The target was the RutC family protein UK114: MAQLERKIIETSKNTPPPPFLSQAVSFNNMLFLSGSLGISKDTNKLVEGGAASEATQAIENIKNILEAGNSNLSQVLKTTIYLKDIKDYTAVNEVYFKYFNKDPPARTAFQVAVLPMNASVEIEVIAAVGNVVTSHAKL

The starting minibinder was: QSPAEKDLDLSEERFEERKEANVQFYINAKGLSEEEARKIMGRFDAIFTEAMKKHREEVRKAEEAAQ

Here is the predicted structure of the unmutated complex.
Amino acid sequence: MAQLERKIIETSKNTPPPPFLSQAVSFNNMLFLSGSLGISKDTNKLVEGGAASEATQAIENIKNILEAGNSNLSQVLKTTIYLKDIKDYTAVNEVYFKYFNKDPPARTAFQVAVLPMNASVEIEVIAAVGNVVTSHAKL
Amino acid sequence: QSPAEKDLDLSEERFEERKEANVQFYINAKGLSEEEARKIMGRFDAIFTEAMKKHREEVRKAEEAAQ
Repeated sequence: MAQLERKIIETSKNTPPPPFLSQAVSFNNMLFLSGSLGISKDTNKLVEGGAASEATQAIENIKNILEAGNSNLSQVLKTTIYLKDIKDYTAVNEVYFKYFNKDPPARTAFQVAVLPMNASVEIEVIAAVGNVVTSHAKL
Repeated sequence: QSPAEKDLDLSEERFEERKEANVQFYINAKGLSEEEARKIMGRFDAIFTEAMKKHREEVRKAEEAAQ
């Protein structure tokens, strides 16, 4: 029986993770990312400018982790968006759509009570690893 | 037309087919006026148009490199 591999994924392109989580873990050709905040590696702080600016930085951080895990944005299967304030929904969607606009992933979005660092947005991603072909069920 | 270009054409067709339903969603589910809903969809349309230009350029470059 083949032994399955659980890989710990990390990239130095982002801020180092705290000791109690990994940036991502891959298993069975799936990649599970920790939720990403709009933290700049250069400052180790949330970027200024509110939810849209934080969403941009969060997705750029996600791209770095996906690359390290042999994946990319076109292979994202599910996103979950946590909002500090639901009034930011449309602005965050506009940023999000710049990155996820062709055959976009499944998605959940909702408002939460508080996010770490008092962030305005956090984005969690599950992706496929390796060489992936996208098809439409009713072609 | 290459398979990659056809895939992009289909993506554009799907986006266009869904526009009116998306406008109605903003009106019915989010309580926006028609004017507000169409303004939001106009911004998404602009974003999608730019993204598709970028995707087509990437396809064109990749196919040229393969020749």

All structures and binding effects described here were computed, not measured, and may be mistaken.

The substitution K30L, in the binder's first helix, left predicted affinity about the same. Lys30 had made no steady contact with the target, whereas Leu30 lay against target Tyr89, and binder Ile40 now met target Thr90. The added packing brought no clear benefit, so the starting sequence remained the working design.

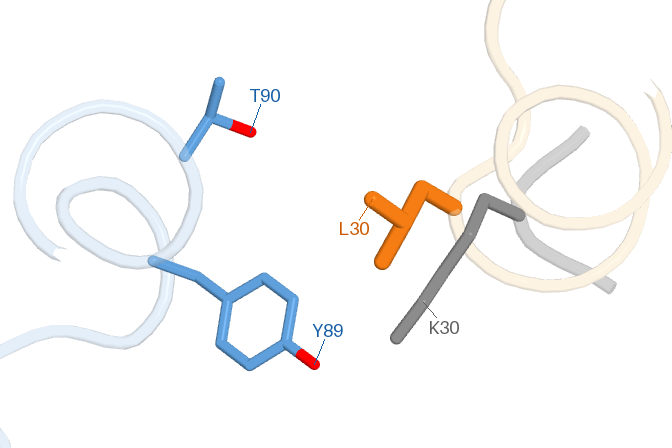
K30L beside target Tyr89 and Thr90, with the old side chain in gray, the new one in orange and target residues in blue. Each close-up shows one of several predicted models, with close polar atoms joined by dashes; the text goes by what most predictions agree on, which may be fewer bonds.

D7W, also in the first helix, gave a poorer predicted binder. Asp7 had formed a salt bridge with target Lys102, although it also sat near the like charge of target Asp103. Tryptophan could not be placed reliably. Losing the ion pair, adding a bulky ring, or both probably outweighed any relief from repulsion.

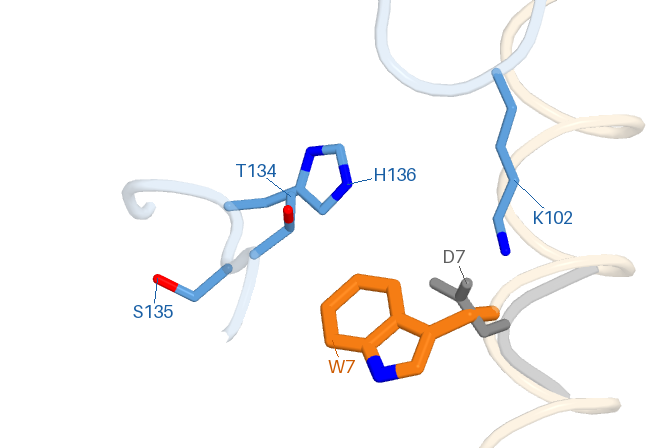
D7W with target Lys102, Thr134, Ser135 and His136.

In the second helix, F44Y made no appreciable difference by the score. Tyrosine rested against target Asn93, Glu94 and Phe97, just as phenylalanine had. The site apparently tolerated a hydroxyl on the ring without profiting from it, and Phe44 stayed.

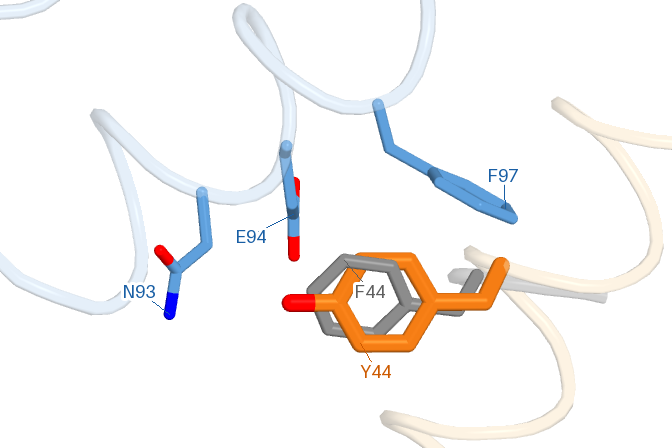
F44Y with target Asn93, Glu94 and Phe97.

One turn farther along, the F48L mutant was about as likely to bind as the working design, by the model. Phe48 had touched target Phe97 and Asn101, but leucine reached only Phe97. Packing also lapsed between binder Ala51 and target Asn101, and between binder His55 and target Lys102. The surviving hydrophobic contact may have been the one that mattered most. The substitution was not kept.

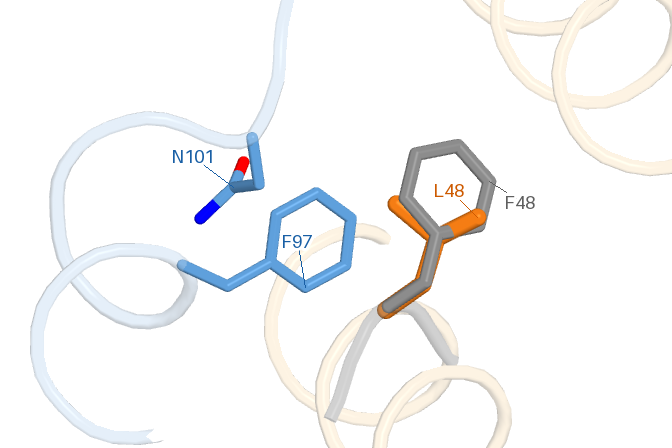
F48L beside target Phe97 and Asn101.

Predicted affinity fell with S11H, in the first helix. Ser11 had only grazed target Lys102 and Asp103, and the position of the histidine was uncertain. A small residue can be useful simply because it fits, and an imidazole ring may have crowded this target loop.

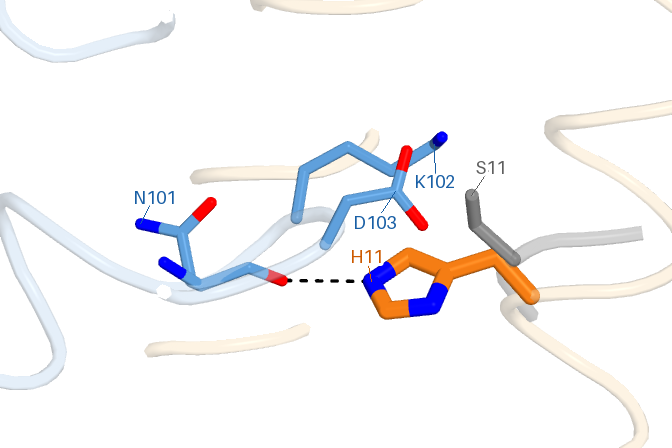
S11H near target Asn101, Lys102 and Asp103.

The double mutant F44L/A62K, altered twice in the second helix, was superior by the score and became the working design. Leu44 kept the contacts with target Glu94 and Phe97 but gave up Asn93, while binder Ile40 came to rest on target Thr90. Neither alanine nor lysine at position 62 engaged the target steadily. Leucine may have let the helix settle differently, and lysine changed the binder's net charge, but neither was tested alone, so the gain could not be assigned.

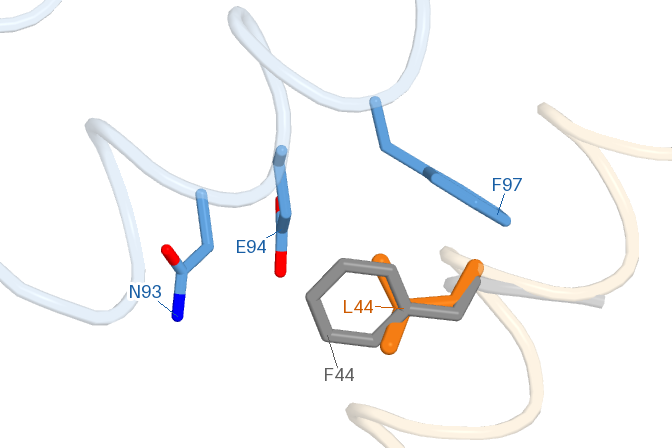
F44L with target Asn93, Glu94 and Phe97.

With I40V, in the second helix, predicted affinity rose, and the substitution was carried forward. Valine, shorter than isoleucine by one carbon, still lay against target Thr90, and binder Tyr26 gained a hydrogen bond to target Asn93. Trimming the side chain plausibly allowed the first helix a closer approach.

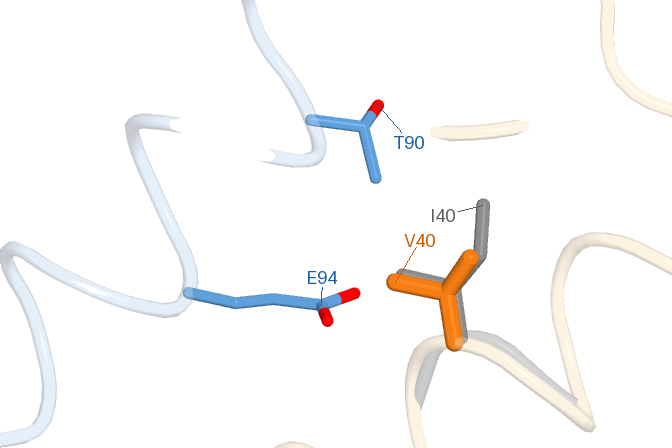
I40V beside target Thr90 and Glu94.

At the same position, V40S produced a better predicted binder, which became the working design. Serine exchanged valine's packing against target Thr90 for a hydrogen bond to target Glu94, whose carboxylate is a good partner for a hydroxyl. Binder Tyr26 and Leu32 now covered Thr90 instead. The small polar residue seemed both to supply a bond and to make room for its neighbors.

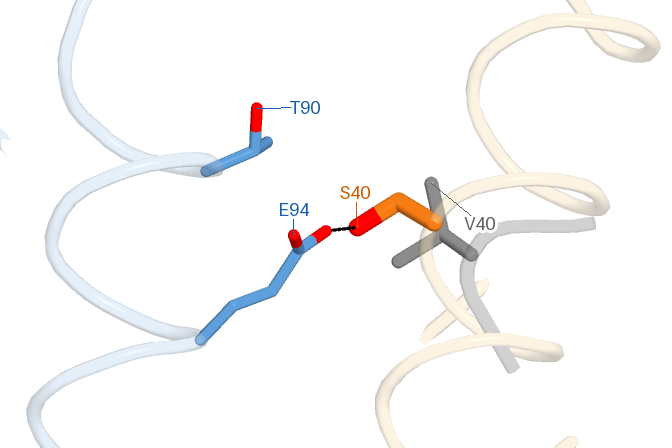
V40S with target Thr90 and Glu94.

S40T made the design far less likely to bind, by the model. Where serine had hydrogen-bonded to target Glu94, threonine scarcely reached it, and binder Tyr26 and Leu32 both lost contact with target Thr90. Threonine retains the hydroxyl but, like valine and isoleucine, branches at its beta carbon. Its extra methyl group probably interfered with a close fit, and Ser40 was retained.

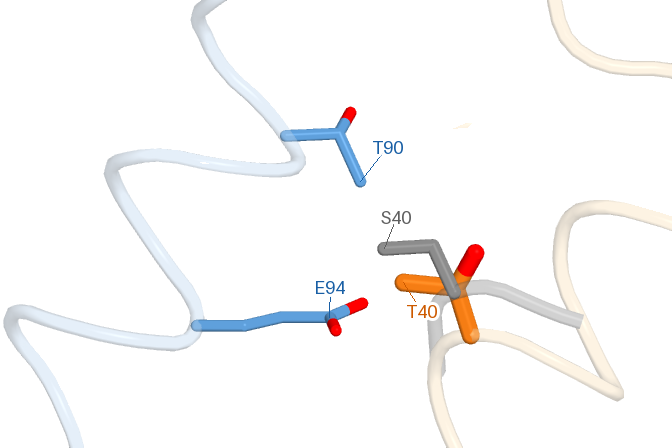
S40T alongside target Thr90 and Glu94.

The first-helix mutant R14Q was markedly inferior by the score. In the working design Arg14 only brushed target His136, and glutamine had no dependable placement, so these contacts did not explain so large a loss. Arg14 had, however, formed a salt bridge with target Asp103 in the starting design, suggesting that a long, positive side chain suited this region.

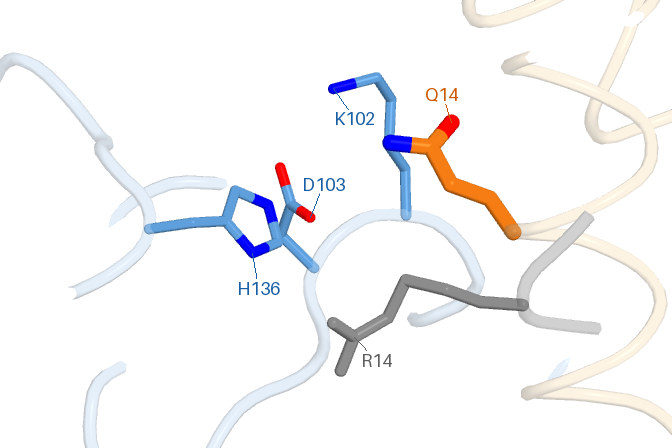
R14Q laid onto the earlier design's pose, with target Lys102, Asp103 and His136.

Predicted affinity fell steeply with L44N, in the second helix. Leucine had packed against target Glu94 and Phe97, whereas asparagine met only Phe97. The hydrogen bond from binder Ser40 to Glu94 vanished too, as did the contacts of binder Tyr26 and Leu32 with target Thr90. Phenylalanine, tyrosine and leucine had all offered a substantial nonpolar surface here, and a short amide apparently could not support the surrounding interface in the same way.

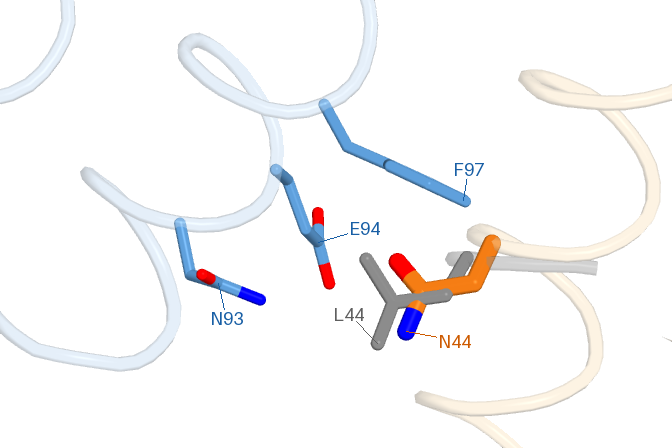
L44N with target Asn93, Glu94 and Phe97.

F25W, in the first helix, yielded a poorer predicted binder. Both aromatic side chains leaned on target Tyr89, but in the mutant binder Leu32 no longer touched target Thr90. The larger indole found no new partner and may have disturbed the packing nearby.

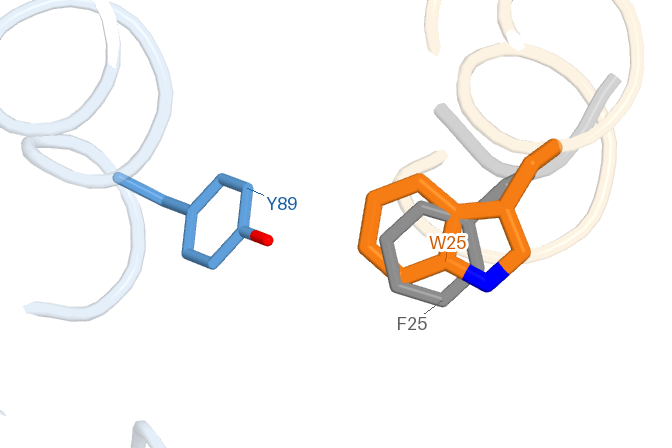
F25W beside target Tyr89.

By the model, the second-helix mutant H55Q was less likely to bind. Glutamine preserved histidine's hydrogen bond to target Asn101 and its packing against target Lys102, and binder Met52 even gained a contact with that lysine. The contacts did not account for the decline, and His55 stayed.

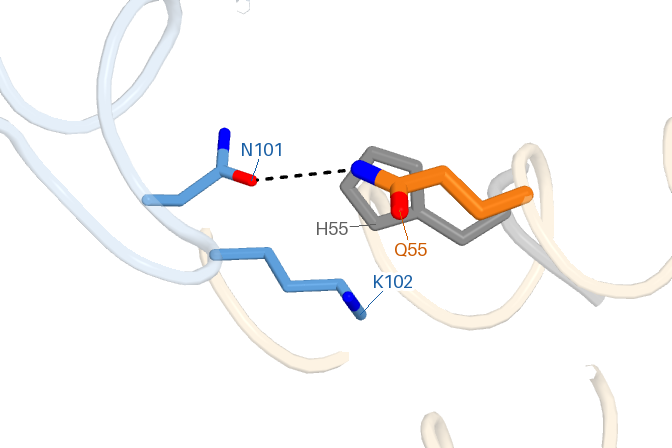
H55Q with target Asn101 and Lys102.

K30L, now made in the first helix of the current working design, raised predicted affinity and was adopted. By this stage Lys30 already lay against target Tyr89. Leucine kept that contact and added target Ile86, although binder Leu32 parted from target Thr90. A branched hydrocarbon suits such an aliphatic and aromatic patch. The same substitution had been neutral in the starting sequence, so the intervening changes had probably brought Ile86 within reach.

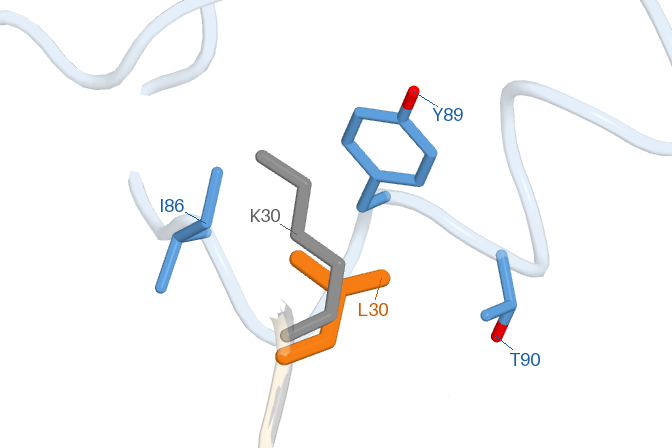
K30L with target Ile86, Tyr89 and Thr90.

One turn earlier in that helix, Y26S proved inferior by the score. Tyr26 had packed against target Tyr89 and Thr90 while hydrogen-bonding to target Asn93, but serine made no lasting contact. Although both residues carry a hydroxyl, the ring was presumably needed to provide a packing surface and to hold that group out toward the target.

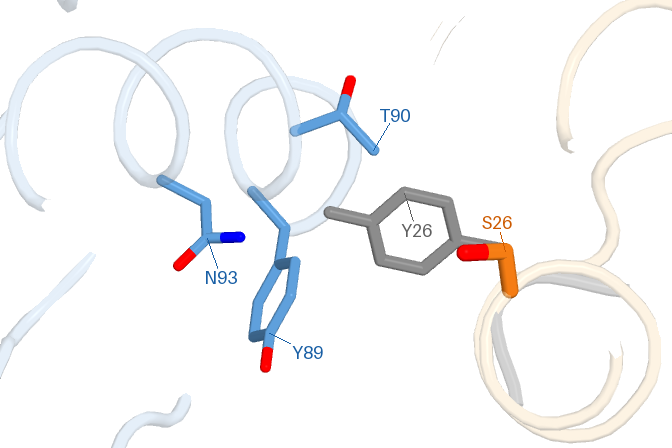
Y26S near target Tyr89, Thr90 and Asn93.

Predicted affinity held roughly steady with H55R, in the second helix, and the working design was unchanged. Like histidine, arginine hydrogen-bonded to target Asn101 and lay along target Lys102, though binder Ala51 lost its contact with Asn101. Glutamine had engaged the same partners and fared worse, so those contacts alone could not distinguish the residues this position tolerated.

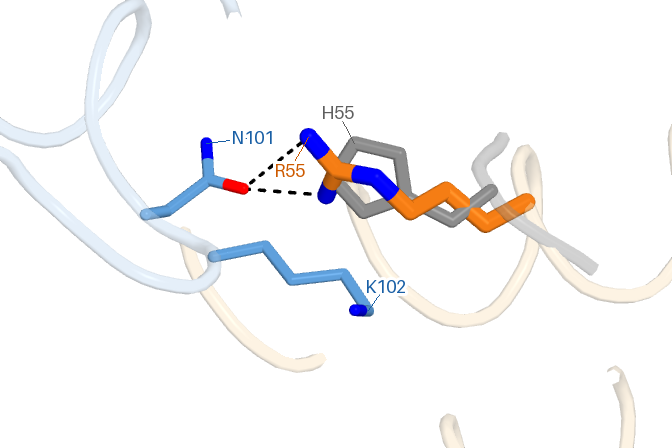
H55R beside target Asn101 and Lys102.

The first-helix double mutant D7E/F25L was a poorer predicted binder. Glu7 kept the negative charge of aspartate but lost the salt bridge to target Lys102 and merely skimmed target His136. Leu25 did not maintain phenylalanine's contact with target Tyr89. Each seemingly conservative substitution thus removed an interaction, and either or both could have caused the decline.

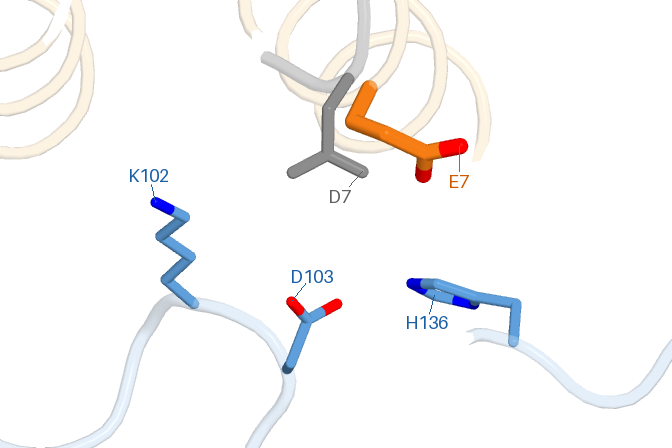
D7E with target Lys102, Asp103 and His136.

I47D, in the second helix, left the design much less likely to bind, by the model. Ile47 had spanned target Glu94, Phe97 and Lys98, whereas aspartate touched only Lys98. Glutamate and lysine have hydrocarbon stems that can form a nonpolar surface together with an aromatic ring. Aspartate probably left that surface poorly covered while bringing a negative charge close to Glu94.

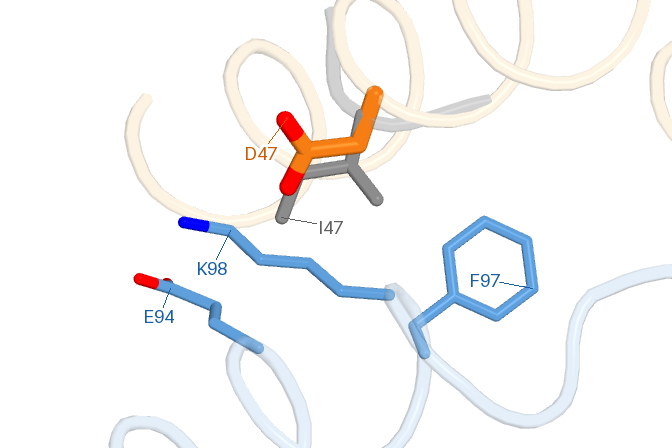
I47D with target Glu94, Phe97 and Lys98.

The best design overall carried K30L/I40S/F44L/A62K relative to the start. It was a far better predicted binder than the starting sequence, and its interface was modelled with confidence.

Its sequence was: QSPAEKDLDLSEERFEERKEANVQFYINALGLSEEEARKSMGRLDAIFTEAMKKHREEVRKKEEAAQ

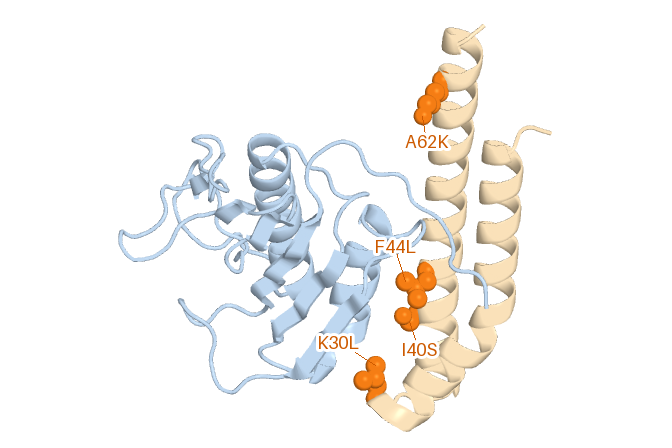
The whole final complex, with the target in pale blue, the binder in pale orange and the side chains that differ from the start as orange spheres.

Against this target, the predictions favored a hydrophobic center on the binder's second helix, with Leu44, Ile47 and Phe48 gathered around target Phe97. Aromatic residues were also tolerated at position 44, as was leucine at 48, but a short polar or acidic residue at 44 or 47, respectively, was very costly. Beside this center, binder position 40 did best with serine, small and able to hydrogen-bond to target Glu94, which also formed a salt bridge with binder Arg43. Every beta-branched residue tried at 40 was inferior to serine by the score.

Over target Ile86, Tyr89 and Thr90, the model preferred binder Phe25, Tyr26 and Leu30, with the tyrosine also bonding to target Asn93. Leu30 helped only after the second helix had been altered, and predicted affinity fell on enlarging residue 25 to tryptophan or shrinking residue 26 to serine.

At the target loop from Asn101 to Asp103, the predictions favored complementary charges, pairing binder Asp7 with target Lys102 and binder Arg14 with target Asp103, together with a small residue at binder position 11 and histidine or arginine at 55. The choices to avoid there were bulky rings at 7 and 11 and glutamine at 14 or 55.